Client: The target is an ATPase from Pseudomonadota, possibly one domain of it: MDRFVVISGCSGGGKSTLLAELRRQGHVVIEEPGRRVVQAEDRTGGQAVPWIDMAAFLRRVIATARHDHATAHAGNGQWVFFDRGLVDAAAALQELTGEPLLTMLGQRYRYHRRVFLAPPWPEIYKQDRERRHGIRAARTEYQRLQKAYPALGYEVSLLPKVSVLERADFVLSTLSDLS

The starting design is a 71-residue minibinder: MKLLSDSGRRIILDLFEQFEGDGGFLDDLLRRHPPHIRRQLTAAPDDATPHERRFRRRILRRIDRVEREAR

The predicted pose of the binder on its target:
């Protein structure tokens, strides 16, 4: 568990490139559950996909993330990086249904205390600062994650807007400092 | 059918971005459910980035192509 590190945040923020680099350096990377759920539903003709039944999709994502958590292993000196965590799907499902799932599931399935979030990579527009209301429309899963992880006792680090090698160094040095 | 929230529609876009790679898997998904997917992608939020707008248009054009090929 203390070797299970969540990397999450917005798509397009360089998360996949960072995960590929961490895998290249010899760490384990667990693929995002959502993609695998869609692939499985496609094979069986199932309806648990977001454009048909988002709640069913998210429940399947949670089930897949639980399995990943139970079966993941780190070798000596390795970290296990999860491309999104169970908390991500639980927060989304709680927002969708109103069910108090985040605390129940998030306390049971623990990851390393430090979570890394990829912020939106495009800089804040000058227009965004000049439009005092623009941030409302930018409410995203990213903002939900920034609330959800700390509410479960995690410490969040925002990935810096730097090269992929520097991002990997940031992640690994942060984790090394905490061991 | 109900439109998902902005956050729900972004889950869909994130998945399609992941599938926009090798193979025809994205085309198979788009072929299976074109009206459902089109409905969720047509309404762009006011604050959509240029990247998101281009991506939505690319997927919608891809749906149009898949539907033409099925005729």
């Amino acid at each position: 568990m203390d070797r299970f590190v969540v990397i999450s945040g917005c798509s397009g923020g360089g998360k996949s490139t960072l995960l590929a680099e961490l895998r290249r350096q010899g760490h384990v990377v667990i693929e995002e559950p959502g993609r695998r759920v869609v692939q499985a539903e496609d094979r069986t003709g199932g309806q648990a996909v977001p454009w048909i039944d988002m709640a069913a999709f998210l429940r399947r994502v949670i089930a897949t993330a639980r399995h990943d958590h139970a079966t993941a292993h780190a070798g000596n000196g390795q970290w296990v990086f999860f491309d999104r965590g169970l908390v991500d799907a639980a927060a989304a499902l709680q927002e969708l249904t109103g069910e108090p799932l985040l605390t129940m599931l998030g306390q049971r399935y623990r990851y390393h205390r430090r979570v890394f979030l990829a912020p939106p990579w495009p800089e804040i527009y000058k227009q965004d600062r000049e439009r005092r209301h623009g941030i409302r429309a930018a409410r995203t899963e990213y903002q939900r994650l920034q609330k959800a992880y700390p509410a479960l006792g995690y410490e969040v680090s925002l990935l810096p807007k730097v090269s992929v090698l520097e991002r990997a160094d940031f992640v690994l040095s942060t984790l090394s400092d905490l061991s | 059918m109900k439109l998902l929230s902005d956050s729900g529609r972004r889950i869909i876009l994130d998945l399609f971005e992941q599938f926009e790679g090798d193979g025809g898997f994205l085309d198979d998904l788009l072929r299976r459910h074109p009206p459902h997917i089109r409905r969720q992608l047509t309404a762009a939020p006011d604050d959509a980035t240029p990247h998101e707008r281009r991506f939505r248009r690319r997927i919608l054009r891809r749906i149009d192509r898949v539907e033409r090929e099925a005729r």

How does it sit?

Consultant: Its first three helices gather around target V38, P50, W51, I52 and M54, with polar contacts to target E32 and D42. Every structure and ranking here comes from computation, not from an assay. Each mutant is compared with the reference, the best design so far.

Client: What about R to M at position 32 and I to F at position 37?

Consultant: Binder R32 makes a salt bridge and a backbone hydrogen bond to target D42, while I37 rests on target W51. The mutant ranks far worse, with no reliable pose. Methionine cannot keep the bridge, though phenylalanine's bulk may also hurt.

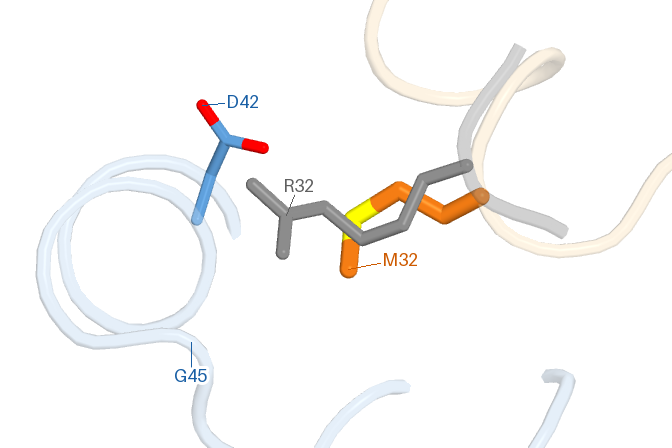
R to M at position 32, overlaid on the reference pose by target D42 and G45, with old side chains gray, new ones orange and target residues blue. Here and below, any dashes link polar atoms that lie close in one sampled model; the description keeps to bonds found in a majority of the models.

Client: And F to V at position 16, with R to L at position 32?

Consultant: Binder F16 lies against target W51, and R32 holds target D42. This ranks far lower, and its placement is uncertain. The missing charge is again a suspect, as is valine's shorter reach.

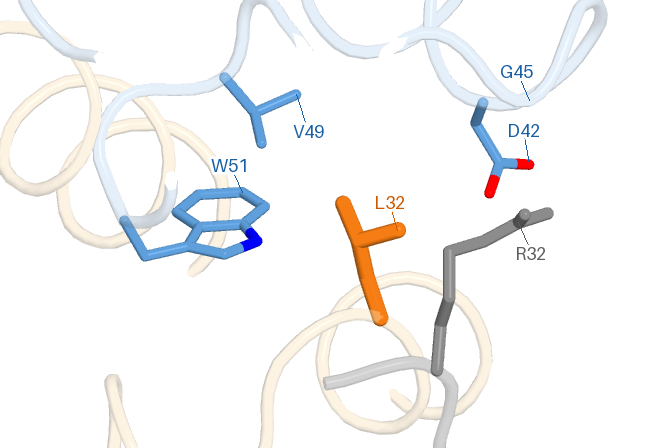
R to L at position 32, overlaid on the reference pose by target D42, G45, V49 and W51.

Client: Take I to F at position 12 and F to E at position 19.

Consultant: Binder I12 meets target P50 and W51; F19 covers target R35, V38 and Q39. The mutant badly underperforms in silico and has no dependable pose. A ring may crowd the first site, and a charge may spoil packing at the second.

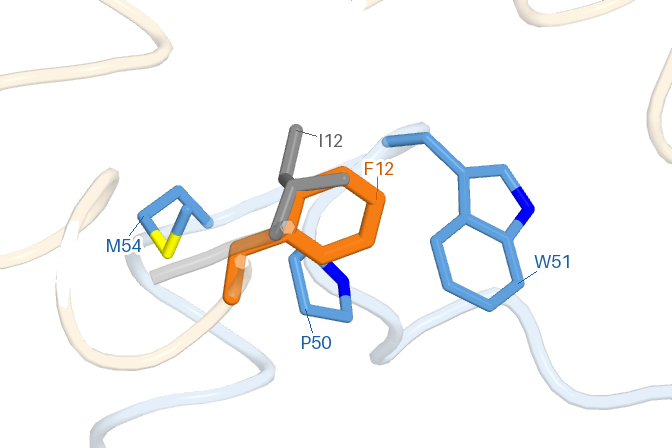
I to F at position 12, with target P50, W51 and M54.

Client: How about D to Y at position 14 and Q to V at position 18?

Consultant: Binder D14 sits near the like-charged target E141, and Q18 hydrogen-bonds to target E32. Together they rank worse. Y14 only grazes target S11 and E32, while V18 leans on target R35. Losing the hydrogen bond may outweigh any relief from repulsion.

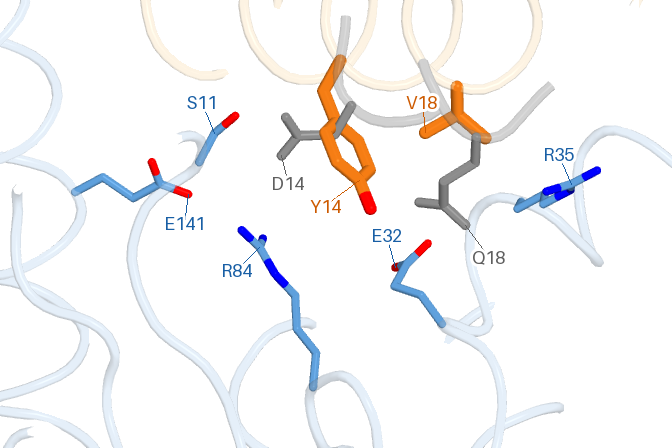
D to Y at position 14 and Q to V at position 18, with target E32, R35 and E141.

Client: S to Y at position 7, plus L to R at position 15?

Consultant: Binder S7 brushes target E95 and R144; L15 nestles among target G34, V38, P50 and F57. The mutant ranks lower, and the pose moves. Y7 packs against target A92, E95, L96 and R144, hydrogen-bonding to the last. R15 pairs with target E32 but leaves V38 and P50, so this greasy patch probably suits a charge poorly.

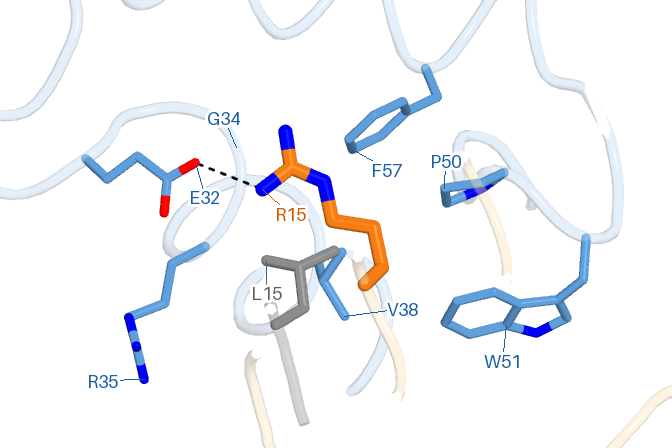
L to R at position 15, with target E32, V38, P50 and F57.

Client: What of R to A at position 32 and H to D at position 36?

Consultant: Binder R32 bridges to target D42, and H36 touches target I52. This one ranks far worse, without a trustworthy pose. Alanine removes the bridge and aspartate puts charge beside a hydrophobic residue; either could be responsible.

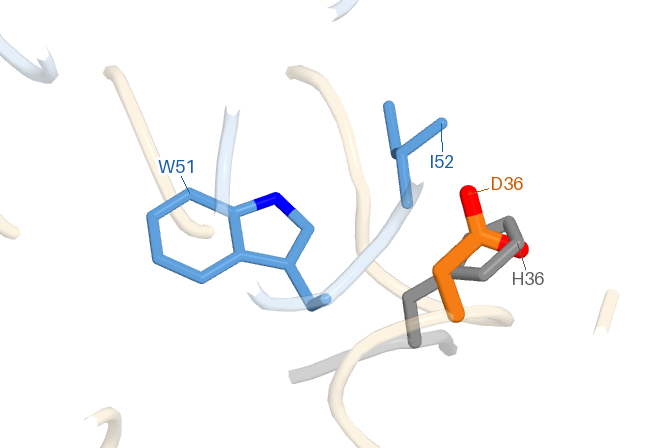
H to D at position 36, with target W51 and I52.

Client: And I to W at position 12, with H to L at position 36?

Consultant: Binder I12 contacts target P50 and W51, and H36 contacts target I52. The pair ranks far lower, leaving the pose unresolved. As with phenylalanine, a ring at 12 may be too large, though the histidine's loss could matter too.

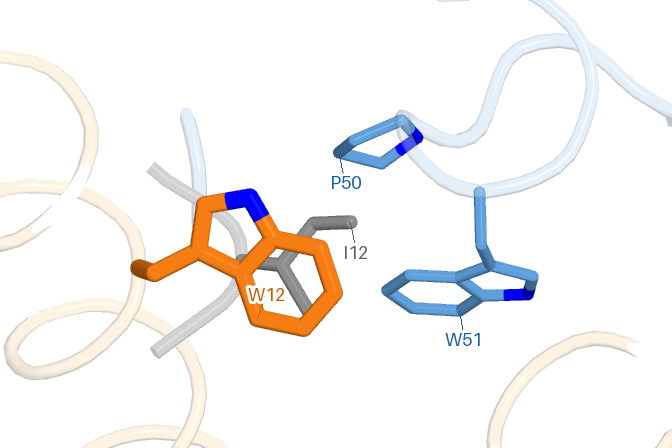
I to W at position 12, overlaid on the reference pose by target P50 and W51.

Client: Consider Q to T at position 18 and I to V at position 37.

Consultant: Binder Q18 bonds to target E32, and I37 sits on target W51. The mutant underperforms in silico. V37 keeps its contact, T18 makes a backbone hydrogen bond with target R35 instead, and binder L29 leaves target D42. Threonine, like valine, is probably too short to reach E32.

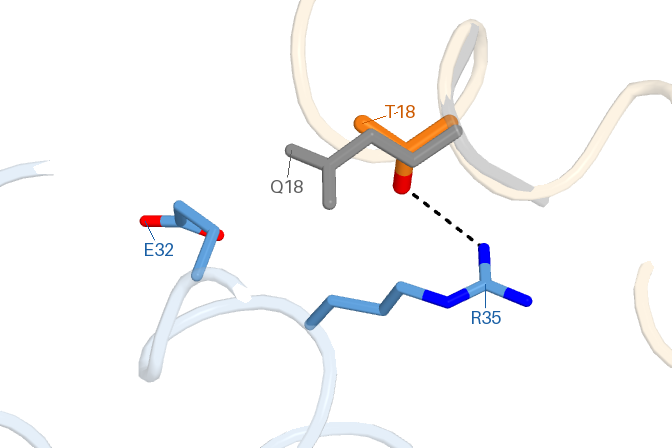
Q to T at position 18, with target E32 and R35.

Client: R to T at position 10 and L to I at position 15?

Consultant: Binder R10 skims target A137 and A138; L15 touches target G34, V38, P50 and F57. The result ranks worse. T10 still skims A137, while I15 keeps V38, adds target W51 and loses the other three. Side-chain shape may matter here, beyond hydrophobicity.

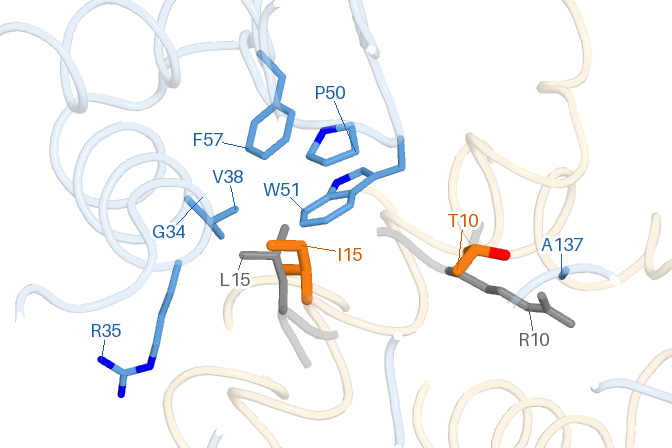
L to I at position 15 and R to T at position 10, with target V38, W51, F57 and A137.

Client: What about D to Y at position 14, now with E to R at position 17?

Consultant: Binder D14 lies near target E141, and E17 has no lasting contact. This ranks lower, with a shifted pose. Y14 lightly touches target S11, K15, E32 and R84, R17 finds no partner, and binder T49 reaches target G134. Tyrosine seems to gain little, though neither mutant isolates it.

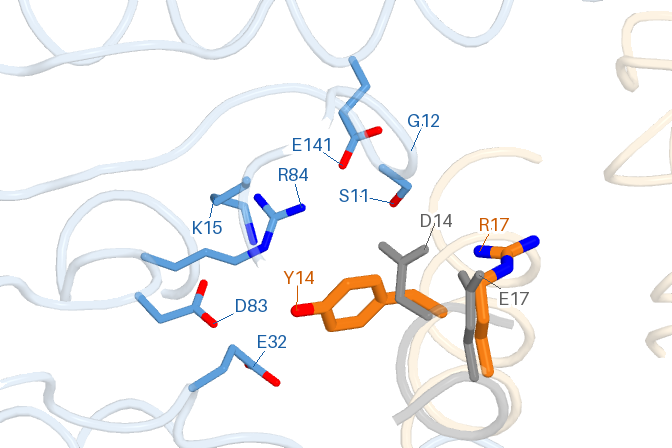
D to Y at position 14 and E to R at position 17, with target S11, K15, E32 and R84.

Client: And I to L at position 37, with D to A at position 47?

Consultant: Binder I37 rests on target W51, and D47 grazes target A137. In silico, the mutant underperforms. Neither new residue holds a contact, and losing the packing on W51 is the likelier cost.

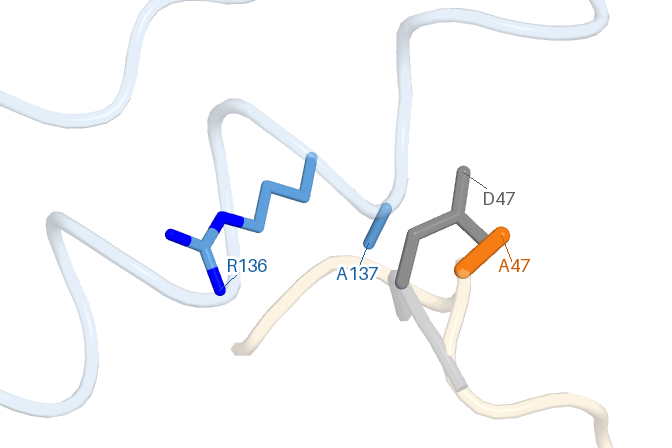
D to A at position 47, with the reference overlaid on the new pose by target R136 and A137.

Client: Take R to W at position 10 and P to R at position 50.

Consultant: Binder R10 just reaches target A137 and A138; binder P50 has no stable contact. The ranking is about level, so the starting design remains the reference. W10 packs against target R84, A137, A138 and E141, R50 pairs with target E130, and binder S7 and T49 gain hydrogen bonds. The contacts don't explain why this brings no gain.

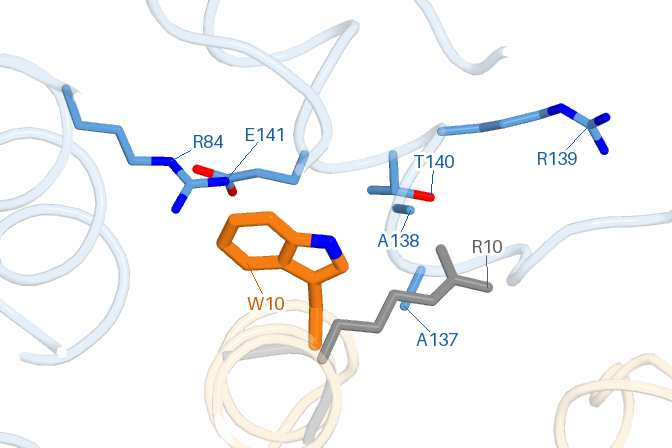
R to W at position 10, with target R84, A137, A138 and E141.

Client: How about D to R at position 28 and D to A at position 46?

Consultant: Neither binder aspartate steadily touches the target. The mutant ranks better and becomes the reference. R28 forms a salt bridge with target D42, while A46 stays free. Binder S7 gains a hydrogen bond to target E95, and H33 leaves target W51. A second positive charge at D42 plausibly helps, though it is not tested alone.

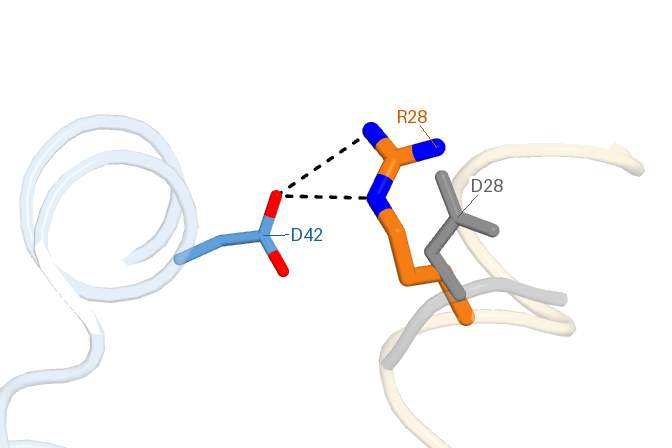
D to R at position 28, with target D42.

Client: L to V at position 15, with F to L at position 16?

Consultant: Binder L15 meets target G34, V38, P50 and F57, and F16 meets target W51. This outperforms the reference in silico and replaces it. V15 now touches target P50, W51 and F57, and L16 keeps W51. Binder H33 regains W51 and D47 bonds to target T140's backbone, though F25 and L29 each lose a contact. The smaller pair may fit better around W51; since isoleucine at 15 also reaches it, that contact alone is no explanation.

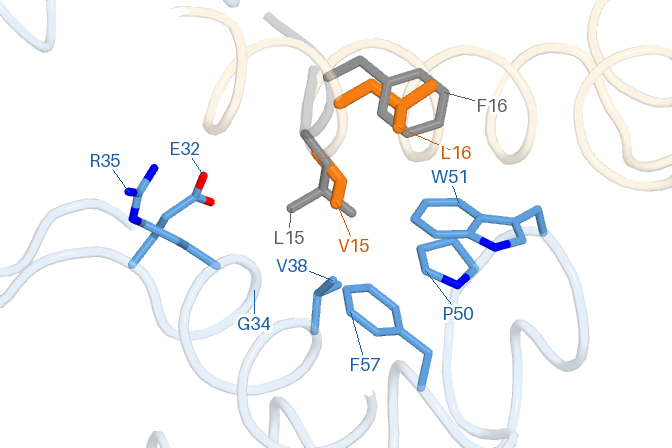
L to V at position 15 and F to L at position 16, with target V38, P50, W51 and F57.

Client: And I to V at position 12, with R to A at position 39?

Consultant: Binder I12 lies on target P50 and W51; R39 has no persistent partner. The mutant ranks about the same and is not kept. V12 preserves both contacts and binder Q40 reaches W51, while links to target R139 and T140 disappear. A small branched residue apparently suffices at 12.

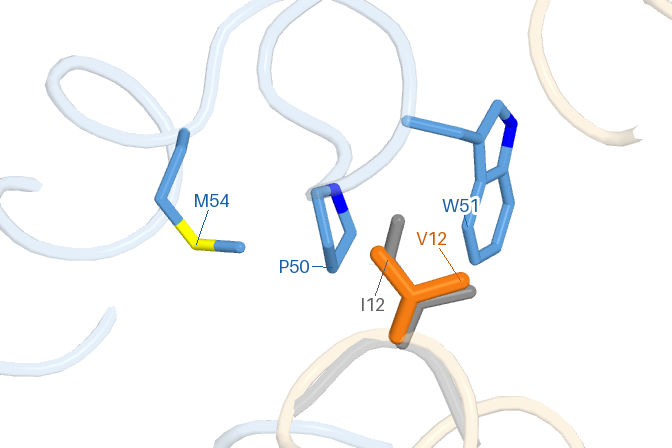
I to V at position 12, with target P50, W51 and M54.

Client: What of P to R at position 35 and R to E at position 57?

Consultant: Neither binder residue holds onto the target. The mutant ranks higher and is the new reference. The replacements make no steady contact either, and changes elsewhere, including two lost hydrogen bonds, don't explain the gain. An effect on the binder's own helices is possible.

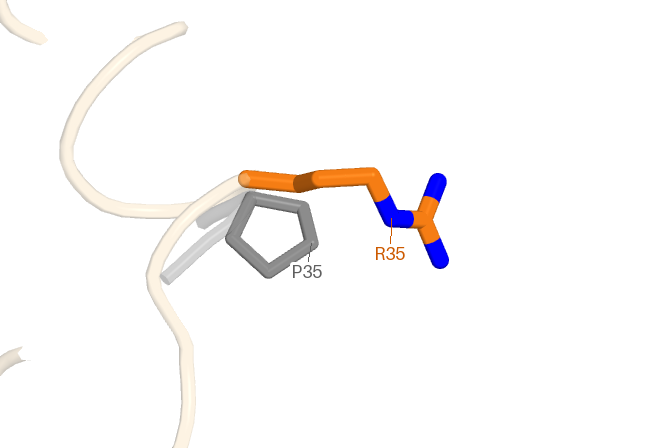
P to R at position 35, with no target residue close enough to draw.

Client: R to A at position 61 and I to T at position 63?

Consultant: Both sit in the binder's fourth helix, without regular target contact. The ranking is essentially unchanged, and the reference stays. The new residues also stay clear, which probably explains it, although binder Q18 picks up target R35.

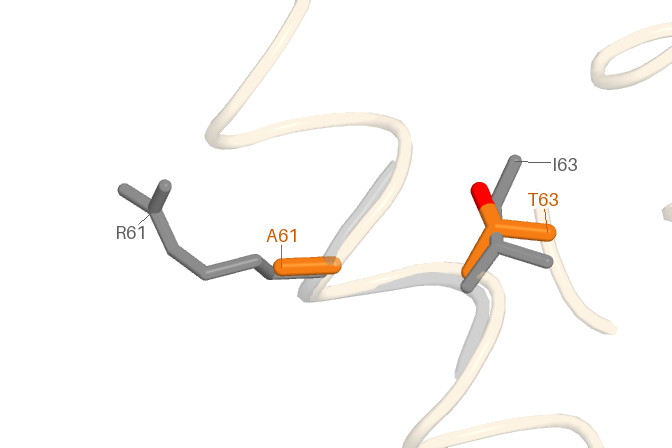
R to A at position 61 and I to T at position 63, with no target residue close enough to draw.

Client: Which design comes out best?

Consultant: The one carrying V15, L16, R28, R35, A46 and E57, which ranks far better than the start and has a confidently predicted interface: MKLLSDSGRRIILDVLEQFEGDGGFLDRLLRRHPRHIRRQLTAAPADATPHERRFRERILRRIDRVEREAR

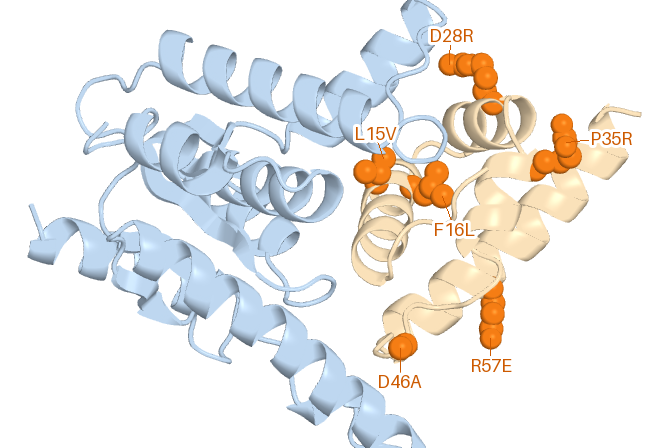
The final complex, with the target pale blue, the binder pale orange and side chains that differ from the start as orange spheres.

Client: So what does this target want?

Consultant: The predictions favor compact hydrophobic side chains around target P50, W51, M54 and F57: binder I11, isoleucine or valine at 12, V15 together with L16, and I37. They favor arginines at binder 28 and 32 facing target D42, and Q18 reaching target E32. Binder F19 on target V38 and H36 on target I52 also look worth keeping.

They disfavor rings at binder 12, tyrosine at 14, arginine or isoleucine at 15, short residues at 18, acids at 19 or 36, and replacing R32 or I37. Every mutation comes paired with another, so these individual preferences remain inferences.